Client: The site on this Bacillus helix-turn-helix family protein features a lysine that faces acidic side chains of an antibody Fv. Here is the target: MIFTLGQTLNELGITKNKLAVEAKIRHNTISDLVNGDASSIRMDTLQSIIDTLNVFATENGIDKVYGIKDVVKHEKDV

And here is the starting Fv: VH: QITLKESGPTLVKPTQTLTLTCTFSGFSPPLSGMDVSWIRQPPGKALEWLALILRAGSIDNNPSLKSRLTVTKDTSKNQVVLTMTNMDPVDTATYYCARVSQGFTFDYWGQGTLVTVSS VL: DIQMTQSPSSLSTSVGDRVTITCRASQGIDSDLAWYQQKPGKAPKLLIYEASKLQSGVASRFSGSGSGTDFTFTISSLQPEDVATYFCQQYYDKPLTFGQGTKLEIK

Modelled complex:
């Protein structure tokens, strides 16, 4: 498992705190995902993060649709 | 290995426009996958964040300077360019470019270039 | 804007001593804090991120702690090469802001 949320936030220019506030998710939950310390994620939490990432993309004029792989992905090889 | 180098004029007169170039060499990922920041340090004073230019090309400027700053990225030349208008003696500082790491920290810095603004 | 205030402004101490520098944020920033070392005439070097995590290649005598508004940077046993100015930086919110620095000298 590779945690990709940190890279995604840098791509969007959004702090962890800004994501947490806008997605209505605890800062610690976002920090654990970014730092690779999370052992689980609720599906409703994951959906809220992705929805919020796509709102930020639209607001910043970024023509990309964000999905699960922008939060976490499985990767056998680098 | 990653190297970043700032280049441009070291002396600028008040009201003139400063243009600084940051050139990247030996990095992975290449500049197209890299976020870059400009940061300055007036002599004997705290570092001041100027701007971020993100890998997709979008820019986030320090609001206190936003009307004066332009940042562009040319991935074909491995360069990021800062332009700052209407220079004033208070803008005298060492100007750094830096690679942005996760969480908006700065893990690689150029050597810096001192820009003096005086008549 | 989040202001970062460091204490002390300067510090003179002996090789082998334990050094402690503090940084206070004007509002809660959780653990979104980094520490940098800047030697005279050189660019800053990232030492610590996430308040307490040591950057790769950084000596283990450097450490950080704290969360919320109050943060501490420690050098467990001062070495001659540690003469520098040390800065904290918050990345909780933009604009990104730095402390004014603590100049560390050896007696």
């Amino acid at each position: 498992m590779i945690f990709t949320l940190g890279q995604t936030l840098n791509e969007l220019g959004i702090t962890k705190n800004k994501l947490a506030v806008e997605a209505k998710i605890r800062h610690n939950t976002i920090s654990d995902l970014v730092n690779g310390d999370a052992s689980s994620i609720r599906m409703d939490t994951l959906q809220s993060i992705i929805d919020t990432l796509n709102v930020f993309a639209t607001e910043n004029g970024i023509d990309k649709v964000y999905g699960i792989k922008d939060v976490v992905k499985h990767e056998k090889d680098v | 290995q990653i190297t970043l180098k700032e280049s441009g004029p070291t002396l600028v007169k008040p009201t003139q426009t400063l243009t600084l170039t940051c050139t990247f060499s030996g990095f992975s990922p290449p500049l197209s996958g890299m976020d870059v920041s400009w940061i300055r340090q007036p002599p004997g004073k705290a570092l001041e964040w100027l701007a971020l230019i993100l890998r997709a090309g979008s820019i986030d400027n320090n609001p206190s300077l936003k009307s004066r700053l332009t940042v562009t990225k040319d991935t074909s030349k491995n360069q990021v360019v800062l332009t700052m208008t209407n220079m004033d003696p208070v803008d005298t500082a060492t100007y750094y470019c830096a690679r942005v790491s996760q969480g908006f920290t700065f893990d690689y810095w150029g050597q810096g270039t001192l820009v003096t603004v005086s008549s | 804007d989040i202001q970062m205030t460091q204490s002390p402004s300067s510090l003179s101490t002996s090789v082998g001593d334990r050094v402690t520098i503090t940084c206070r944020a004007s509002q809660g920033i959780d653990s979104d804090l980094a520490w940098y070392q800047q030697k005279p005439g050189k660019a800053p070097k990232l030492l610590i991120y996430e308040a307490s995590k040591l950057q790769s290649g950084v000596a283990s005598r450097f450490s950080g702690s704290g969360s919320g508004t109050d943060f501490t940077f420690t050098i467990s046993s001062l070495q001659p090469e540690d003469v520098a100015t040390y800065f904290c930086q918050q990345y909780y919110d933009k604009p990104l802001t730095f402390g004014q620095g603590t100049k560390l000298e050896i007696k």

Consultant: That lysine is target K16, with each chain numbered sequentially and not by an antibody scheme. I call antibody residues heavy or light; all others are the target's. Every structure and binding effect we discuss is a computational prediction, not a measurement.

Client: Is light Y92→L, in CDR-L3, something I'd regret ordering?

Consultant: Not really; predicted binding is about the same. Leucine gives up tyrosine's hydrogen bond to N17, but keeps the backbone bond to T15 and still lies against N17 and H27. The lost bond seems dispensable. The parent sequence, our best so far, stays as it is.

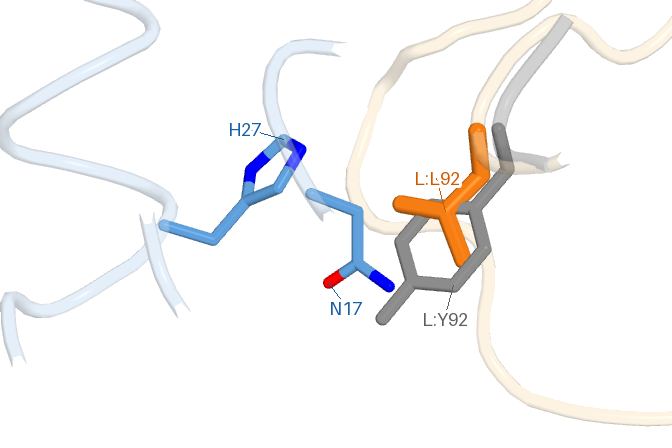
Light Y92→L beside target N17 and H27, with the old side chain gray, the new one orange and target residues blue. In every panel, a dashed line is a polar contact in that particular model; the text follows the consensus of the predictions, so the two can differ.

Client: Does light K94→T, in the same loop, bind less or more avidly?

Consultant: Less avidly, by prediction. Lysine donates a hydrogen bond to the backbone of G13, in a target loop. Threonine may be too short to do that, though the mutant has no reliable modelled placement to confirm it.

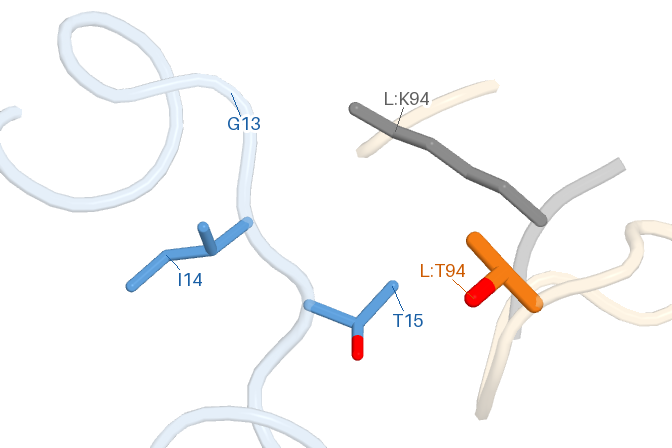
Light K94→T near target G13, I14 and T15.

Client: Is heavy D35→G, in CDR-H1, worth pursuing?

Consultant: Not for binding, which is predicted to be essentially unchanged. Aspartate only grazes N10 and E11, and glycine makes no lasting contact, so there seems little to lose. The parent sequence stands.

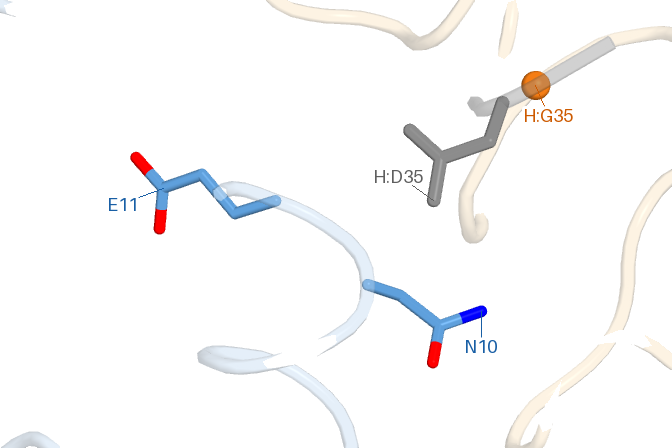
Heavy D35→G near target N10 and E11.

Client: Would I regret ordering heavy L54→D in CDR-H2 together with heavy G103→S in CDR-H3?

Consultant: Probably; computed binding gets worse. In the parent sequence, the leucine rests on G13 and the glycine backbone bonds to N10. The mutant's placement is uncertain. An acid near target E11 could be unwelcome, but I can't assign the loss to either substitution.

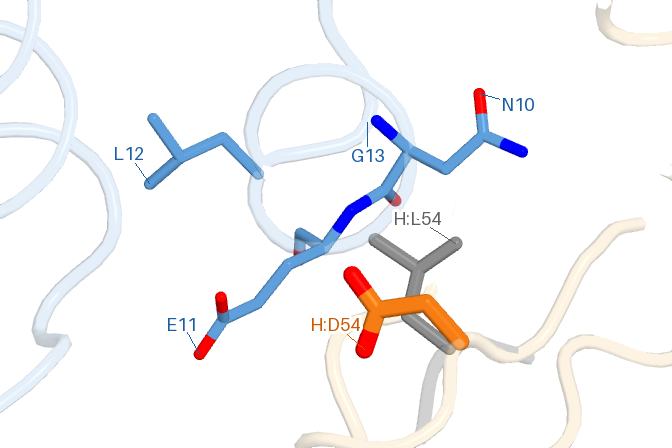
Heavy L54→D, overlaid on the parent sequence's pose, with target N10, E11, L12 and G13.

Client: Is heavy F104→Y, in CDR-H3, a less or more avid binder?

Consultant: Less avid, the prediction says. Phenylalanine nestles against N10, G13, I14 and T15. That spot may have no room or partner for an added hydroxyl, but there is no dependable structure of the mutant to check.

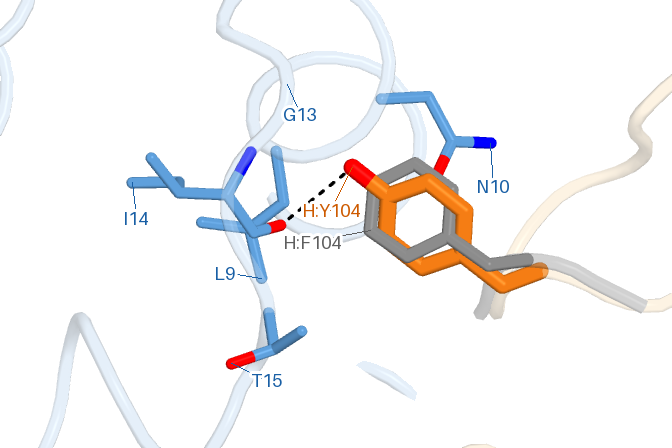
Heavy F104→Y among target L9, N10, G13, I14 and T15.

Client: Is heavy D35→Q worth following up?

Consultant: Yes, it is predicted to bind better. Where aspartate hardly reaches the target, glutamine hydrogen-bonds to the backbone of N10. Its extra length and its amide donor probably make that possible. This mutant becomes the parent sequence.

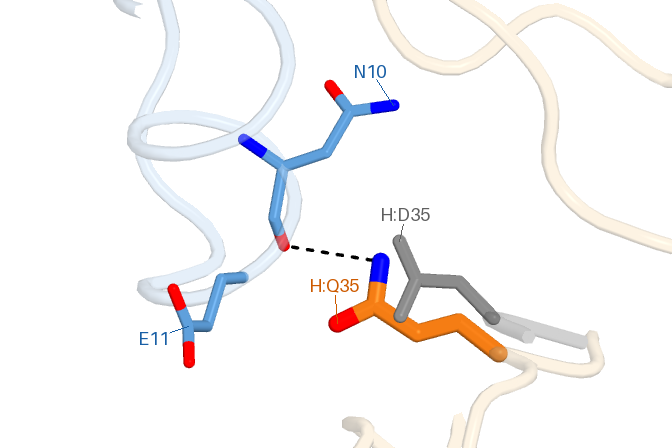
Heavy D35→Q beside target N10 and E11.

Client: Would I be sorry to order light D30→S, in CDR-L1?

Consultant: No, it improves predicted binding and carries forward. Aspartate both touches and hydrogen-bonds to H27, while serine here only touches it, so the contacts don't explain the gain.

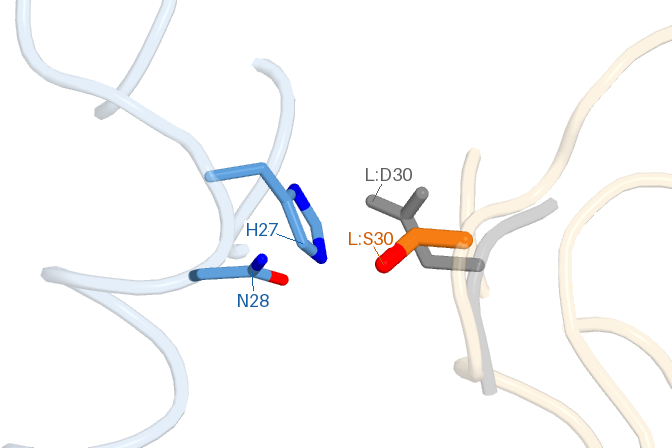
Light D30→S near target H27 and N28.

Client: Does light Y92→A bind less or more avidly than this parent sequence?

Consultant: Less avidly, as modelled. The backbone bond to T15 survives, but alanine loses the contacts with N17 and H27, and heavy Q102 comes off G6. Since leucine is tolerated, the missing bulk is the likely cause.

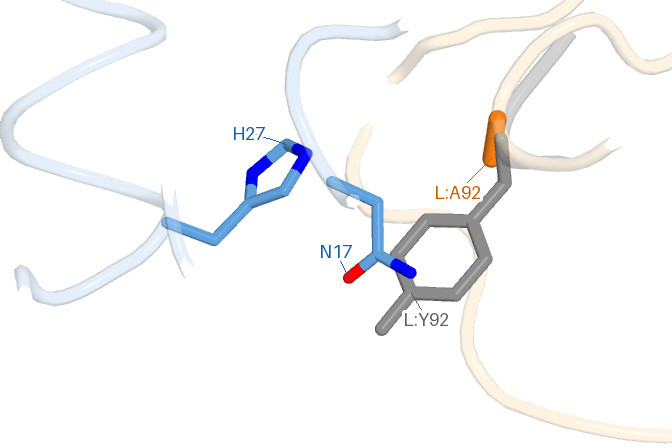
Light Y92→A with target N17 and H27.

Client: Is light D32→S, in CDR-L1, worth pursuing?

Consultant: No, it is expected to bind far worse. Aspartate forms a salt bridge with K16 and a hydrogen bond to H27; serine merely brushes K16. Heavy Q102 again loses G6. Pairing with the lysine's positive charge appears central to this interface.

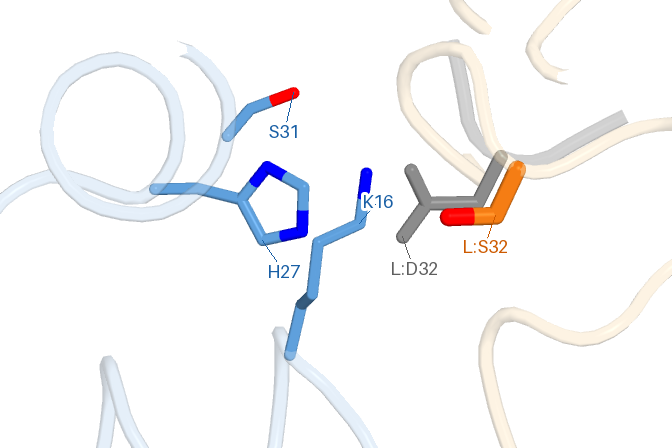
Light D32→S with target K16, H27 and S31.

Client: Would I regret combining light D32→N and light K94→N?

Consultant: Probably; predicted binding is far worse. The parent sequence uses the aspartate to hold K16 and H27, and the lysine to bond to G13 and lean on T15. The mutant can't be placed with confidence. Asparagine lacks the charge of one and the reach of the other, so both substitutions may contribute.

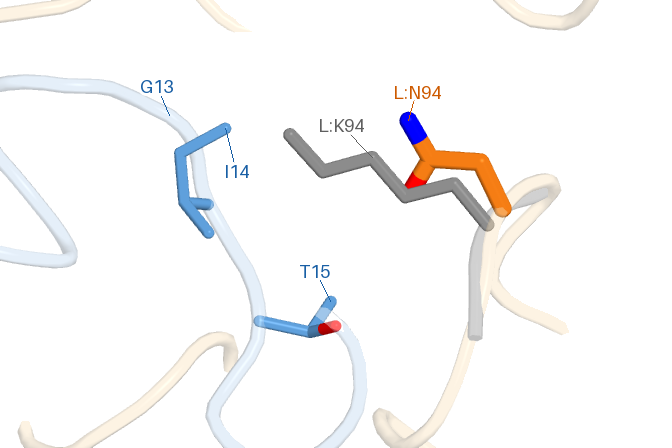
Light K94→N, overlaid on the parent sequence's pose, with target G13, I14 and T15.

Client: Does light Y92→D hold the target less or more avidly?

Consultant: Less avidly, by computation. Aspartate keeps the T15 backbone bond and touches N17, but no longer covers H27. Both it and neighboring light D93 lose their hydrogen bonding to N17. As with alanine, this suggests that the position needs a large, mostly nonpolar side chain.

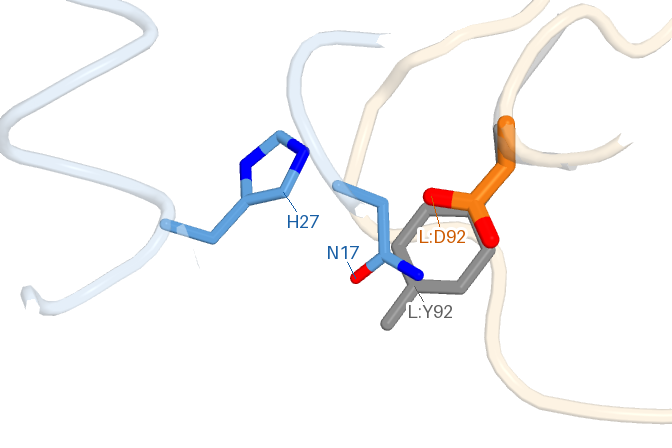
Light Y92→D beside target N17 and H27.

Client: Does heavy G103→T deserve a follow-up?

Consultant: Yes, modelled binding is better. Threonine preserves glycine's backbone bond to N10 and adds packing against K16, plausibly filling space that glycine leaves empty. It joins the parent sequence.

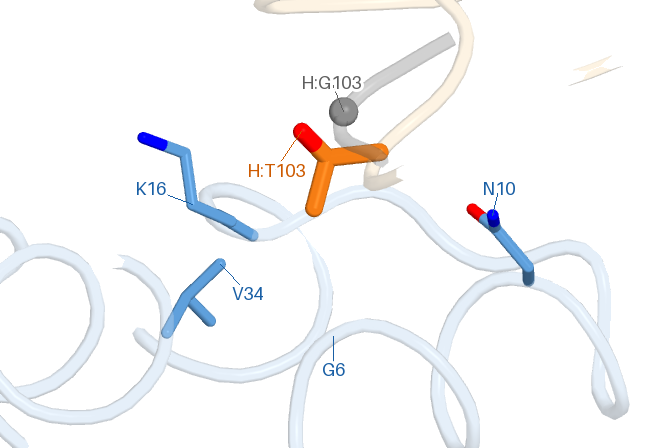
Heavy G103→T among target G6, N10, K16 and V34.

Client: Is heavy Q35→H an order I'd regret?

Consultant: Probably; predicted binding falls steeply. Histidine keeps glutamine's packing on N10 and its bond to that residue's backbone, and even adds hydrogen bonding to N10 and contact with E11. But heavy T103 loses its hold on N10 and K16, and light S30 loses a bond to H27 that it makes in the current parent sequence. The rigid ring may gain its contacts by displacing other loops.

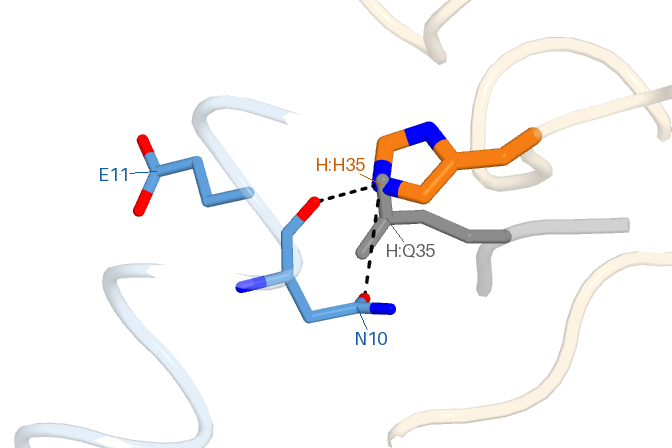
Heavy Q35→H beside target N10 and E11.

Client: With heavy L54→I plus heavy S101→A, in CDR-H3, is binding less or more avid?

Consultant: More avid, by prediction, and both substitutions carry forward. Leucine touches only G13, whereas isoleucine spreads across E11, L12 and G13. Alanine keeps serine's backbone bond to N10. The broader packing is a plausible reason, but neither substitution appears alone, so the credit stays with the pair.

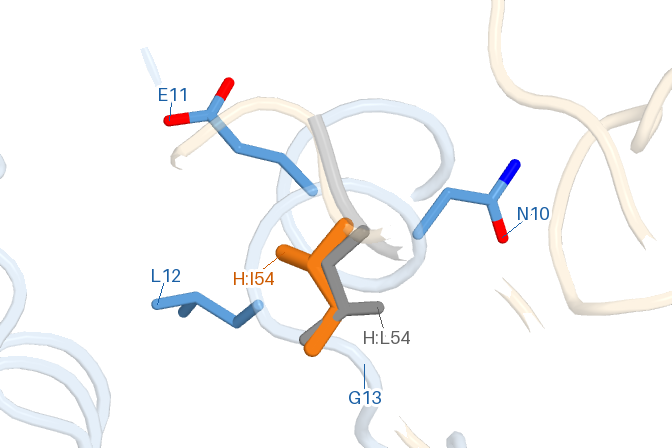
Heavy L54→I with target N10, E11, L12 and G13.

Client: Is the reversal, heavy T103→G, worth pursuing in this background?

Consultant: No, it is computed to bind worse. The backbone bond to N10 remains, but threonine's packing, which now covers K16 and V34, disappears. That supports a role for the side chain itself, and threonine stays.

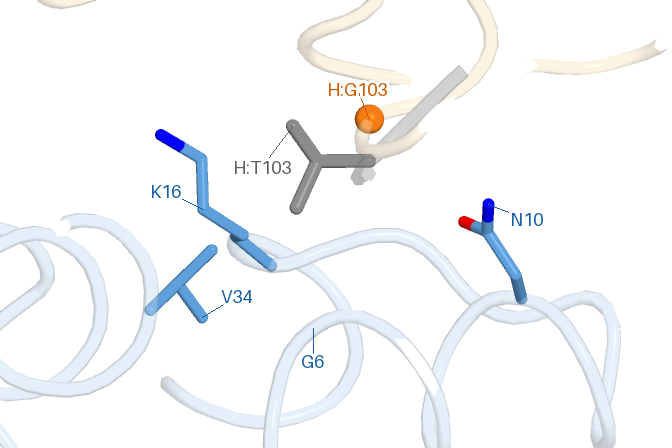
Heavy T103→G among target G6, N10, K16 and V34.

Client: Would I regret heavy A101→T?

Consultant: Probably; expected binding is far worse. Its own backbone bond to N10 persists, heavy Q35 gains a bond to N10, and heavy Q102 picks up Q7. Yet heavy T103 loses N10, K16 and V34. A branched side chain may shift CDR-H3 in a way that the smaller serine and alanine don't.

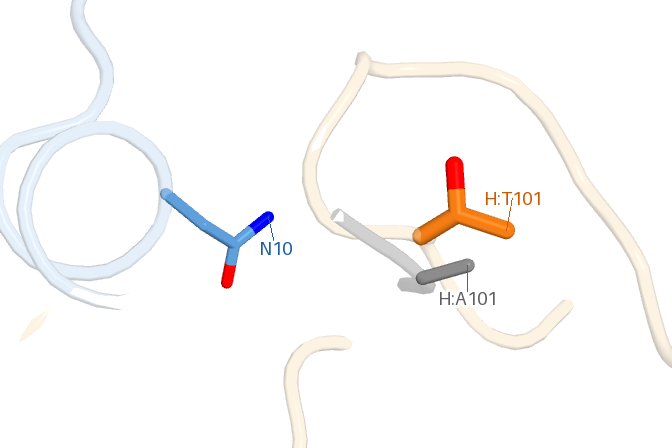
Heavy A101→T beside target N10.

Client: Which design comes out best overall?

Consultant: The one carrying heavy D35→Q, L54→I, S101→A and G103→T, with light D30→S. It is predicted to bind far better than the start, and its interface is modelled with confidence. Its sequence is: VH: QITLKESGPTLVKPTQTLTLTCTFSGFSPPLSGMQVSWIRQPPGKALEWLALIIRAGSIDNNPSLKSRLTVTKDTSKNQVVLTMTNMDPVDTATYYCARVAQTFTFDYWGQGTLVTVSS VL: DIQMTQSPSSLSTSVGDRVTITCRASQGISSDLAWYQQKPGKAPKLLIYEASKLQSGVASRFSGSGSGTDFTFTISSLQPEDVATYFCQQYYDKPLTFGQGTKLEIK

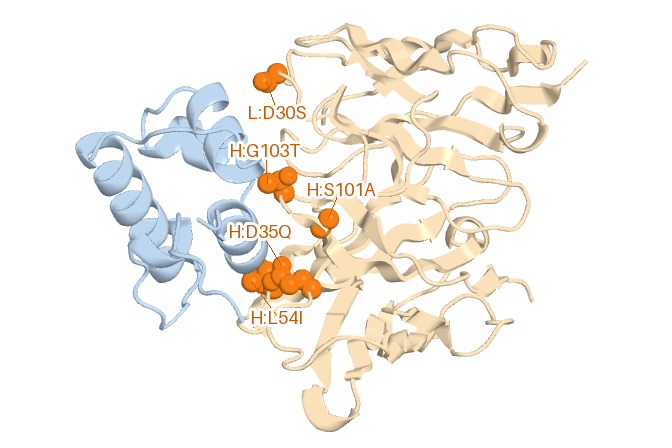
The whole final complex, with the target pale blue, the binder pale orange and side chains that differ from the start as orange spheres.

Client: So what does this target want from a binder?

Consultant: The predictions favor acids around target K16: light D32, together with light E50. Around N10, they favor a flexible amide at heavy 35 and backbone bonds from heavy 101 and 103, with a small side chain at the former and threonine at the latter to cover K16 and V34.

Along the stretch from E11 to T15, they favor nonpolar packing from heavy I54 and F104, plus the long hydrogen-bond donor of light K94. Over N17 and H27, light 92 does best with tyrosine or leucine, and nearby light 30 with serine. The final model also pairs heavy R55 with E11 and light K53 with D37, though no mutant probes those salt bridges.

The predictions argue against removing the charge at light 32, shortening light 92 or 94, or adding a hydroxyl at heavy 104. They also disfavor histidine at heavy 35 and threonine at heavy 101, where new contacts come with the loss of those made by heavy T103.